# Editing a minibinder against a DUF2383 domain-containing protein

The target is a DUF2383 domain-containing protein.

Target sequence: MASMESVKSKLEILAIEEDKLANKYHDMMLDTNLSNIRMFLEAFVKAREEFSRDIYNFLNNKYVINNENKTLRKLYDIQATRHLISKEKIDPNSLQNVLLYISKAETETFSSYEAILSDMEESSMKEKFSNIVERRKRVMLKADNIYHDMIETRV

Starting binder: SFDLDLAAKAIKAAGGDEALKAKLKQVFSEAKDVIANAGKMSDKEVEDRLDALEDRYLYLILEIDNSNNQ

All structures and outcomes here come from computation, and none has been measured in an experiment.

## Step 1: proline in place of Lys9, tyrosine in place of Leu58

How does the starting binder respond to these two edits?

Prediction: A large loss. Binder Lys9 originally lies against target Met39 and forms a salt bridge with Glu42, while binder Leu58 nestles among target Phe40, Phe44, Lys142 and Ile146. The variant cannot be placed reliably. Proline may disrupt the first helix, and tyrosine may crowd the leucine's site.

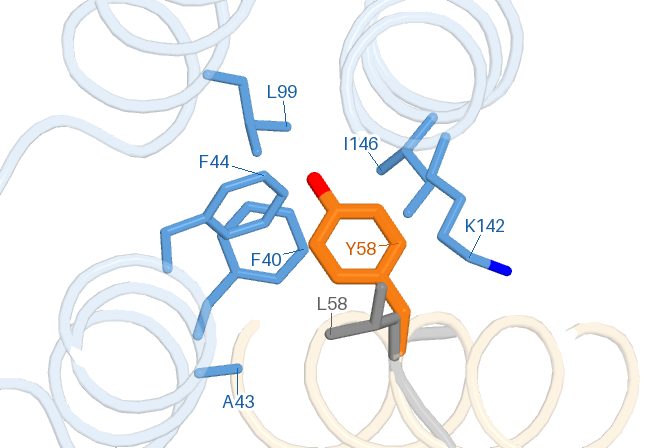
Tyrosine (orange) in place of binder Leu58 (gray), overlaid on the earlier pose, with target Phe40, Phe44 and Ile146 (blue). Dashes in these pictures mark polar contacts in a single prediction; the description keeps to bonds found in a majority of the models.

## Step 2: proline in place of Leu62

What does proline do here in the binder's third helix?

Prediction: It is expected to hurt badly. Leucine packs against target Phe40 and Met150, and no dependable pose emerges with proline, which probably sacrifices both that packing and a helical backbone hydrogen bond.

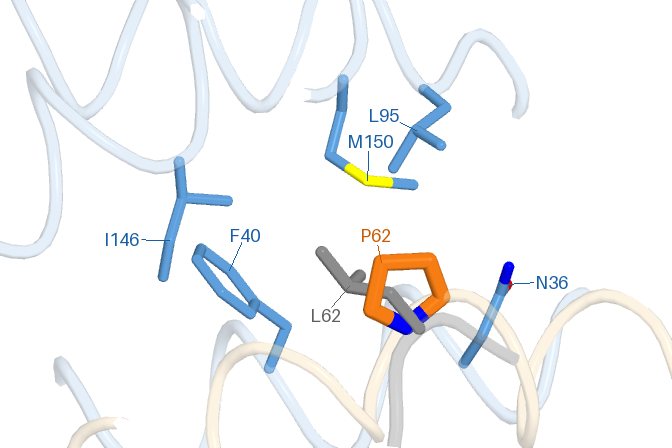
Proline in place of binder Leu62, overlaid on the earlier pose, with target Phe40 and Met150.

## Step 3: histidine in place of Ile61

How does histidine compare with the binder's isoleucine?

Prediction: It ranks far worse. Isoleucine rests on target Met39 and Phe40, a greasy patch that likely suits a polar ring poorly. The variant's position is uncertain.

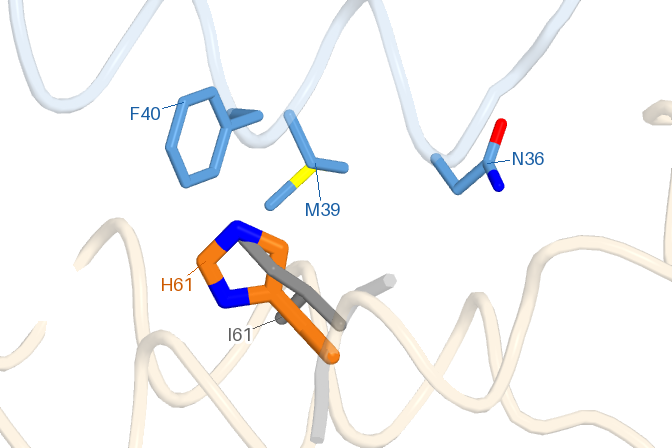
Histidine in place of binder Ile61, with target Asn36, Met39 and Phe40.

## Step 4: isoleucine in place of both Lys9 and Leu62

What follows from giving the binder these two isoleucines?

Prediction: The computed effect is strongly negative, with no trustworthy pose. Isoleucine cannot reproduce lysine's salt bridge to target Glu42, and it may fit target Phe40 and Met150 less well than leucine. Either edit could be responsible.

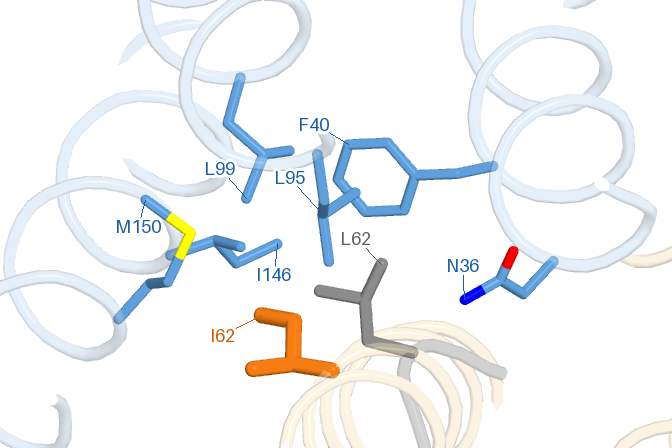
Isoleucine in place of binder Leu62, with target Phe40 and Met150.

## Step 5: serine in place of Asp51

What happens when this binder position becomes uncharged?

Prediction: The design ranks about the same and is not kept. Serine trades the salt bridge with target Lys142 for a hydrogen bond and retains the backbone one. Binder Asp55 now pairs with that lysine, which may compensate.

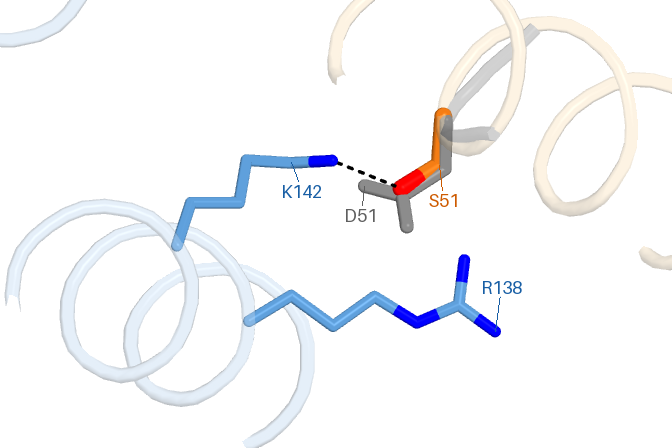
Serine in place of binder Asp51, with target Arg138 and Lys142.

## Step 6: serine in place of Asp55, tryptophan in place of Asn69

How does the binder fare with one side chain shortened and another enlarged?

Prediction: Essentially no change, so neither edit is retained. Serine packs against target Lys142, which aspartate only grazes. Tryptophan gives up asparagine's packing on target Leu34 and Ser35 and its hydrogen bond to Ser35. Binder Glu54 gains a salt bridge to target Lys142, so gains and losses may cancel.

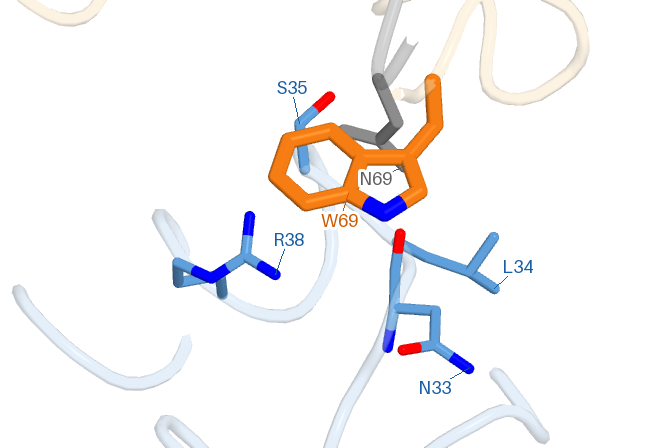
Tryptophan in place of binder Asn69, with target Leu34 and Ser35.

## Step 7: proline in place of both Asp48 and Leu58

What is the effect of two prolines in the binder's third helix?

Prediction: They are computed to be highly unfavorable. Aspartate pairs with target Arg138, and leucine sits against target Phe40 and Ile146. The variant has no reliable placement, plausibly because the prolines distort the helix carrying those contacts.

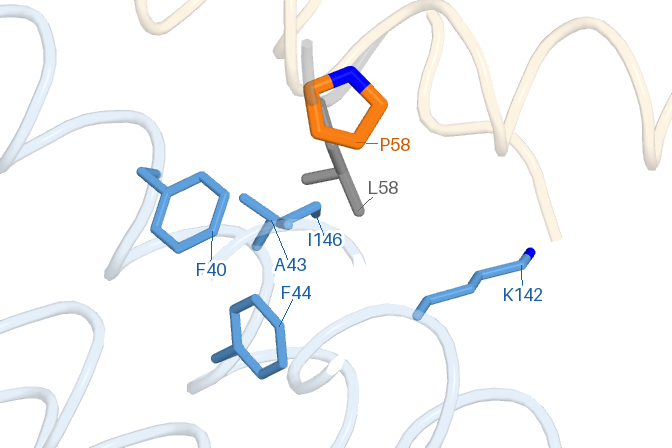
Proline in place of binder Leu58, with target Phe40, Phe44 and Ile146.

## Step 8: tryptophan in place of Ile61

What does a larger hydrophobic side chain do at this binder position?

Prediction: A large loss. Tryptophan still touches target Met39 and Phe40 and adds Asn36. However, binder Leu58 parts from target Phe44, and binder Asn66 from target Leu34 and Ser35. Despite new contacts elsewhere, the bulky ring may unsettle the neighboring fit.

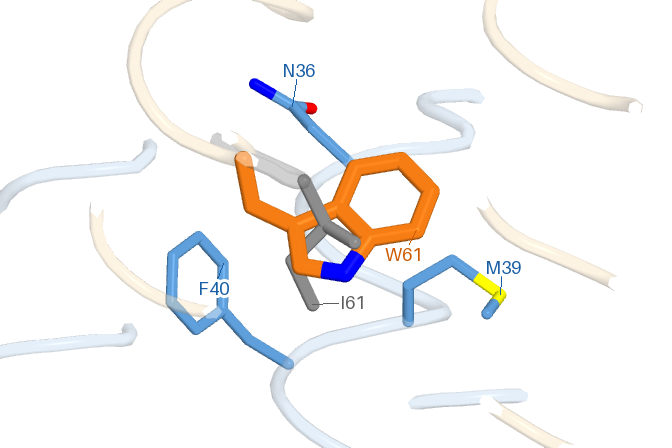
Tryptophan in place of binder Ile61, with target Asn36, Met39 and Phe40.

## Step 9: leucine in place of Tyr59, valine in place of Leu62

How do these smaller binder side chains compare?

Prediction: Together they rank far worse. Leucine keeps tyrosine's packing on target Asp149 but loses the hydrogen bond to it and the contact with Ile146. Valine reaches target Phe40 but no longer Met150. Thinner coverage at either site could explain the result.

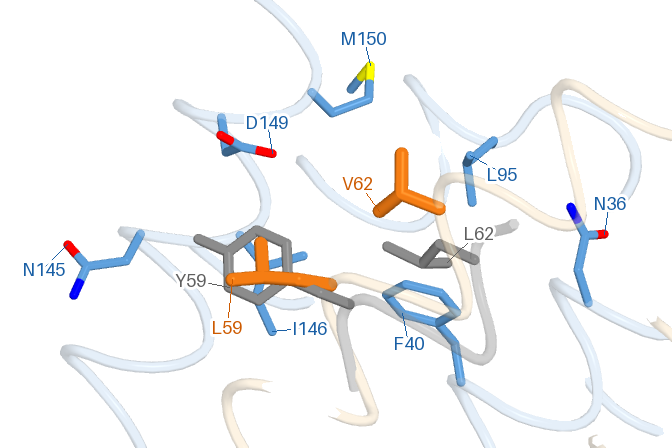
Leucine in place of binder Tyr59 and valine in place of Leu62, with target Phe40, Ile146, Asp149 and Met150.

## Step 10: glutamate in place of Lys9, histidine in place of Leu62

What do a charge reversal and a polar ring do to the binder?

Prediction: The pair is expected to hurt greatly, and its pose is unresolved. Glutamate may repel target Glu42, the lysine's partner, while histidine may be too polar for target Phe40 and Met150.

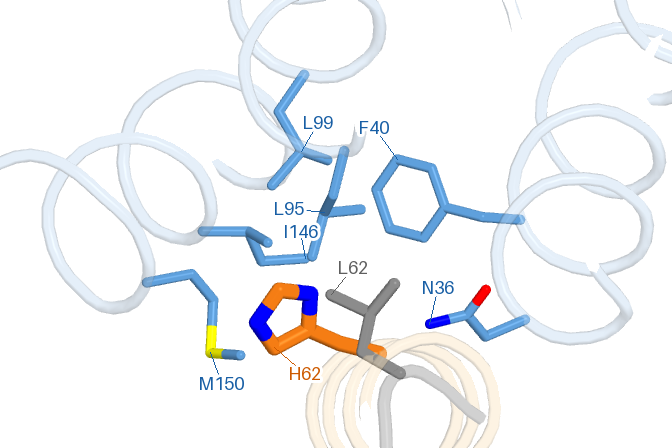
Histidine in place of binder Leu62, overlaid on the earlier pose, with target Phe40 and Met150.

## Step 11: lysine in place of Ala10, phenylalanine in place of Leu58

What happens when both binder side chains grow?

Prediction: The effect is sharply negative. Alanine sits against target Met39, and leucine against target Phe40, Phe44 and Ile146. Crowding at either site is plausible, though there is no credible pose to confirm it.

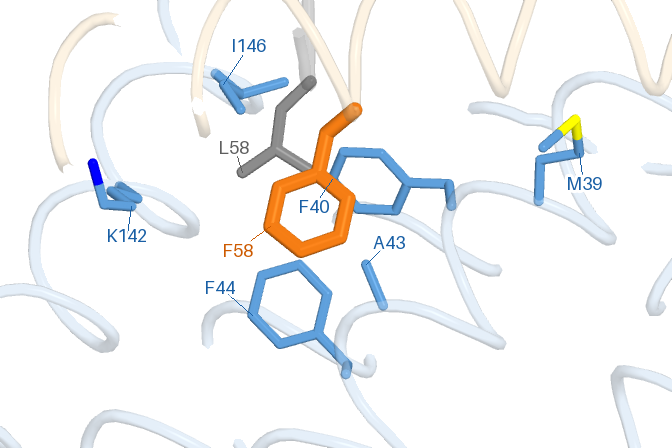
Phenylalanine in place of binder Leu58, overlaid on the earlier pose, with target Phe40, Phe44 and Ile146.

## Step 12: histidine in place of Lys9, alanine in place of Asp51

How does replacing these two charged binder residues play out?

Prediction: It is computed to be unfavorable. Histidine stays on target Met39 but turns the salt bridge with Glu42 into a hydrogen bond. Alanine retains only the backbone hydrogen bond to target Lys142. The lost charge pairs may outweigh new packing elsewhere.

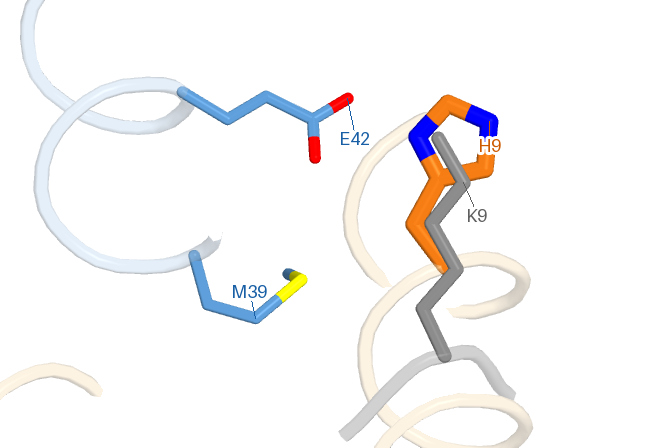
Histidine in place of binder Lys9, with target Met39 and Glu42.

## Step 13: threonine in place of Ile64

What does a more polar residue do in this binder loop?

Prediction: It ranks worse. Isoleucine brushes target Ser35, Asn36 and Met39, whereas threonine makes no lasting contact. Binder Asn66 also loses contacts with target Leu34 and Ser35, suggesting that isoleucine helps position the loop.

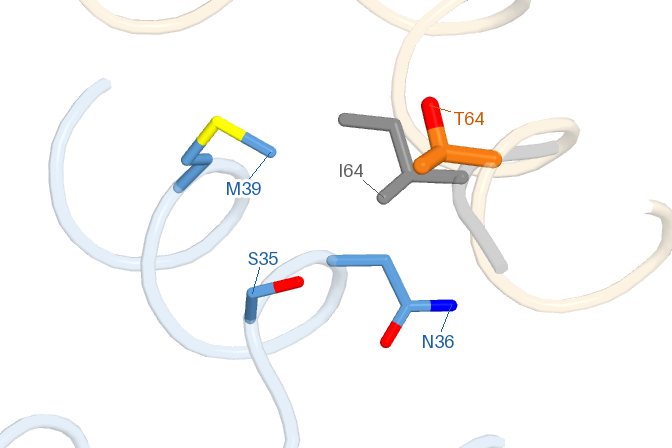
Threonine in place of binder Ile64, with target Ser35, Asn36 and Met39.

## Step 14: valine in place of Ala13, threonine in place of Leu62

How does the binder respond to two side chains that branch near the backbone?

Prediction: A heavy loss, with no dependable pose. Alanine only skims target Ser35 and Met39. Threonine may be too short and polar to replace leucine against target Phe40 and Met150, though valine could also contribute.

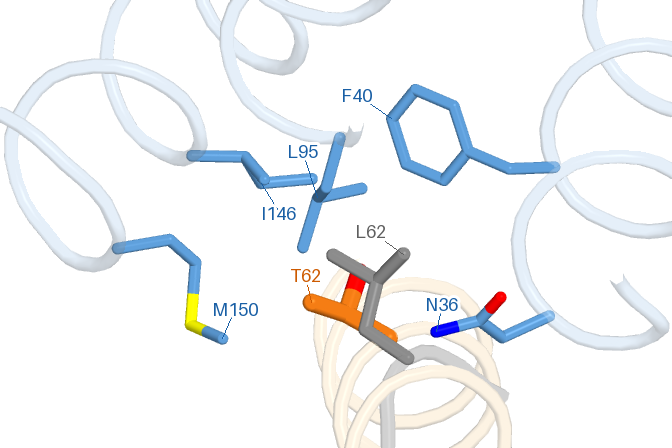
Threonine in place of binder Leu62, overlaid on the earlier pose, with target Phe40 and Met150.

## Step 15: arginine in place of Lys32, methionine in place of Glu54

How does this pair compare with the running best, still the starting binder?

Prediction: A gain, and both edits enter the running best. Methionine packs against target Lys142, which glutamate scarcely reaches, and binder Asp55 adds packing and a salt bridge there. Neither residue at binder position 32 holds a target contact. Methionine covering the lysine's hydrocarbon stem is the likelier cause, but neither edit is tested alone.

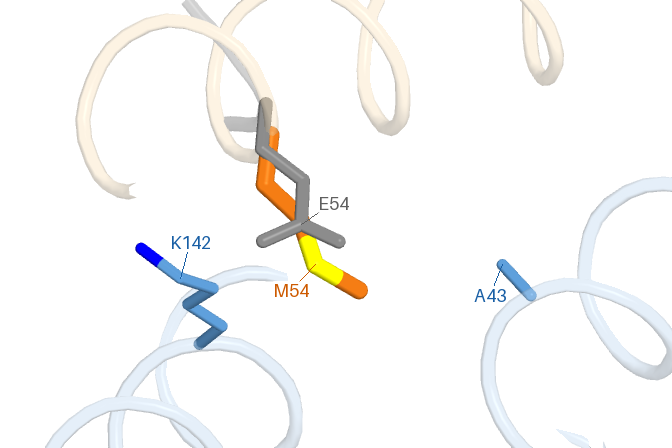
Methionine in place of binder Glu54, with target Ala43 and Lys142.

## Step 16: leucine in place of Tyr57

What does removing this ring do to the new running best?

Prediction: It is expected to help, and is carried forward. Tyrosine lightly touches target Met39 and Ala43, while leucine has no persistent contact, so its own contacts do not explain the gain. The binder may settle differently: its Leu6 shifts from target Lys46 to Ala43, and its Asp5 no longer sits near the like charge of target Glu42.

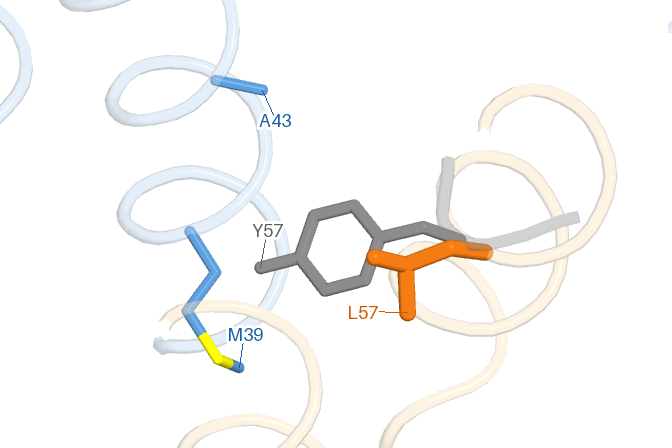
Leucine in place of binder Tyr57, with target Met39 and Ala43.

## The resulting design and what the target wants

The overall best has arginine in place of Lys32, methionine in place of Glu54 and leucine in place of Tyr57. It ranks far better than the start, with a confidently modelled interface.

Final binder: SFDLDLAAKAIKAAGGDEALKAKLKQVFSEARDVIANAGKMSDKEVEDRLDALMDRLLYLILEIDNSNNQ

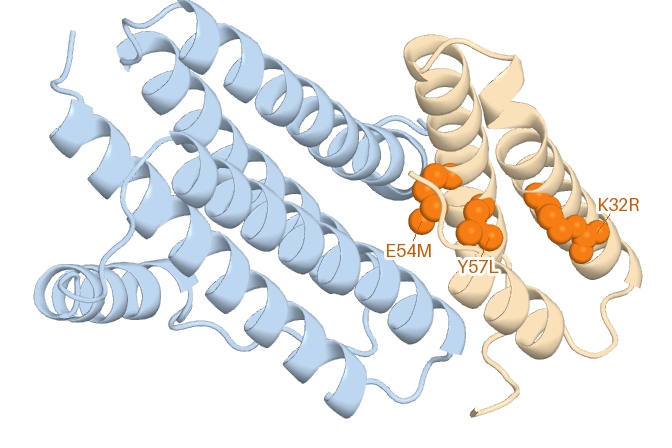
The final complex, with the target pale blue, the binder pale orange and the edited side chains as orange spheres.

The predictions favor a hydrophobic core of binder Leu58, Ile61 and Leu62 over target Met39, Phe40, Ile146 and Met150, flanked by binder Tyr59 and Ile64. The evidence is most direct for the two isoleucines, since Leu58 and Tyr59 change only in paired edits, and Leu62 changes alone only to proline.

Around this core, the favored design matches charges: binder Lys9 with target Glu42, and binder aspartates with target Lys46, Arg138 and Lys142. Binder position 51 tolerates serine, methionine appears to suit position 54, and leucine is preferred to tyrosine at 57. The predictions argue against proline in the contacting helices, and against polar, shorter or bulkier replacements in the core.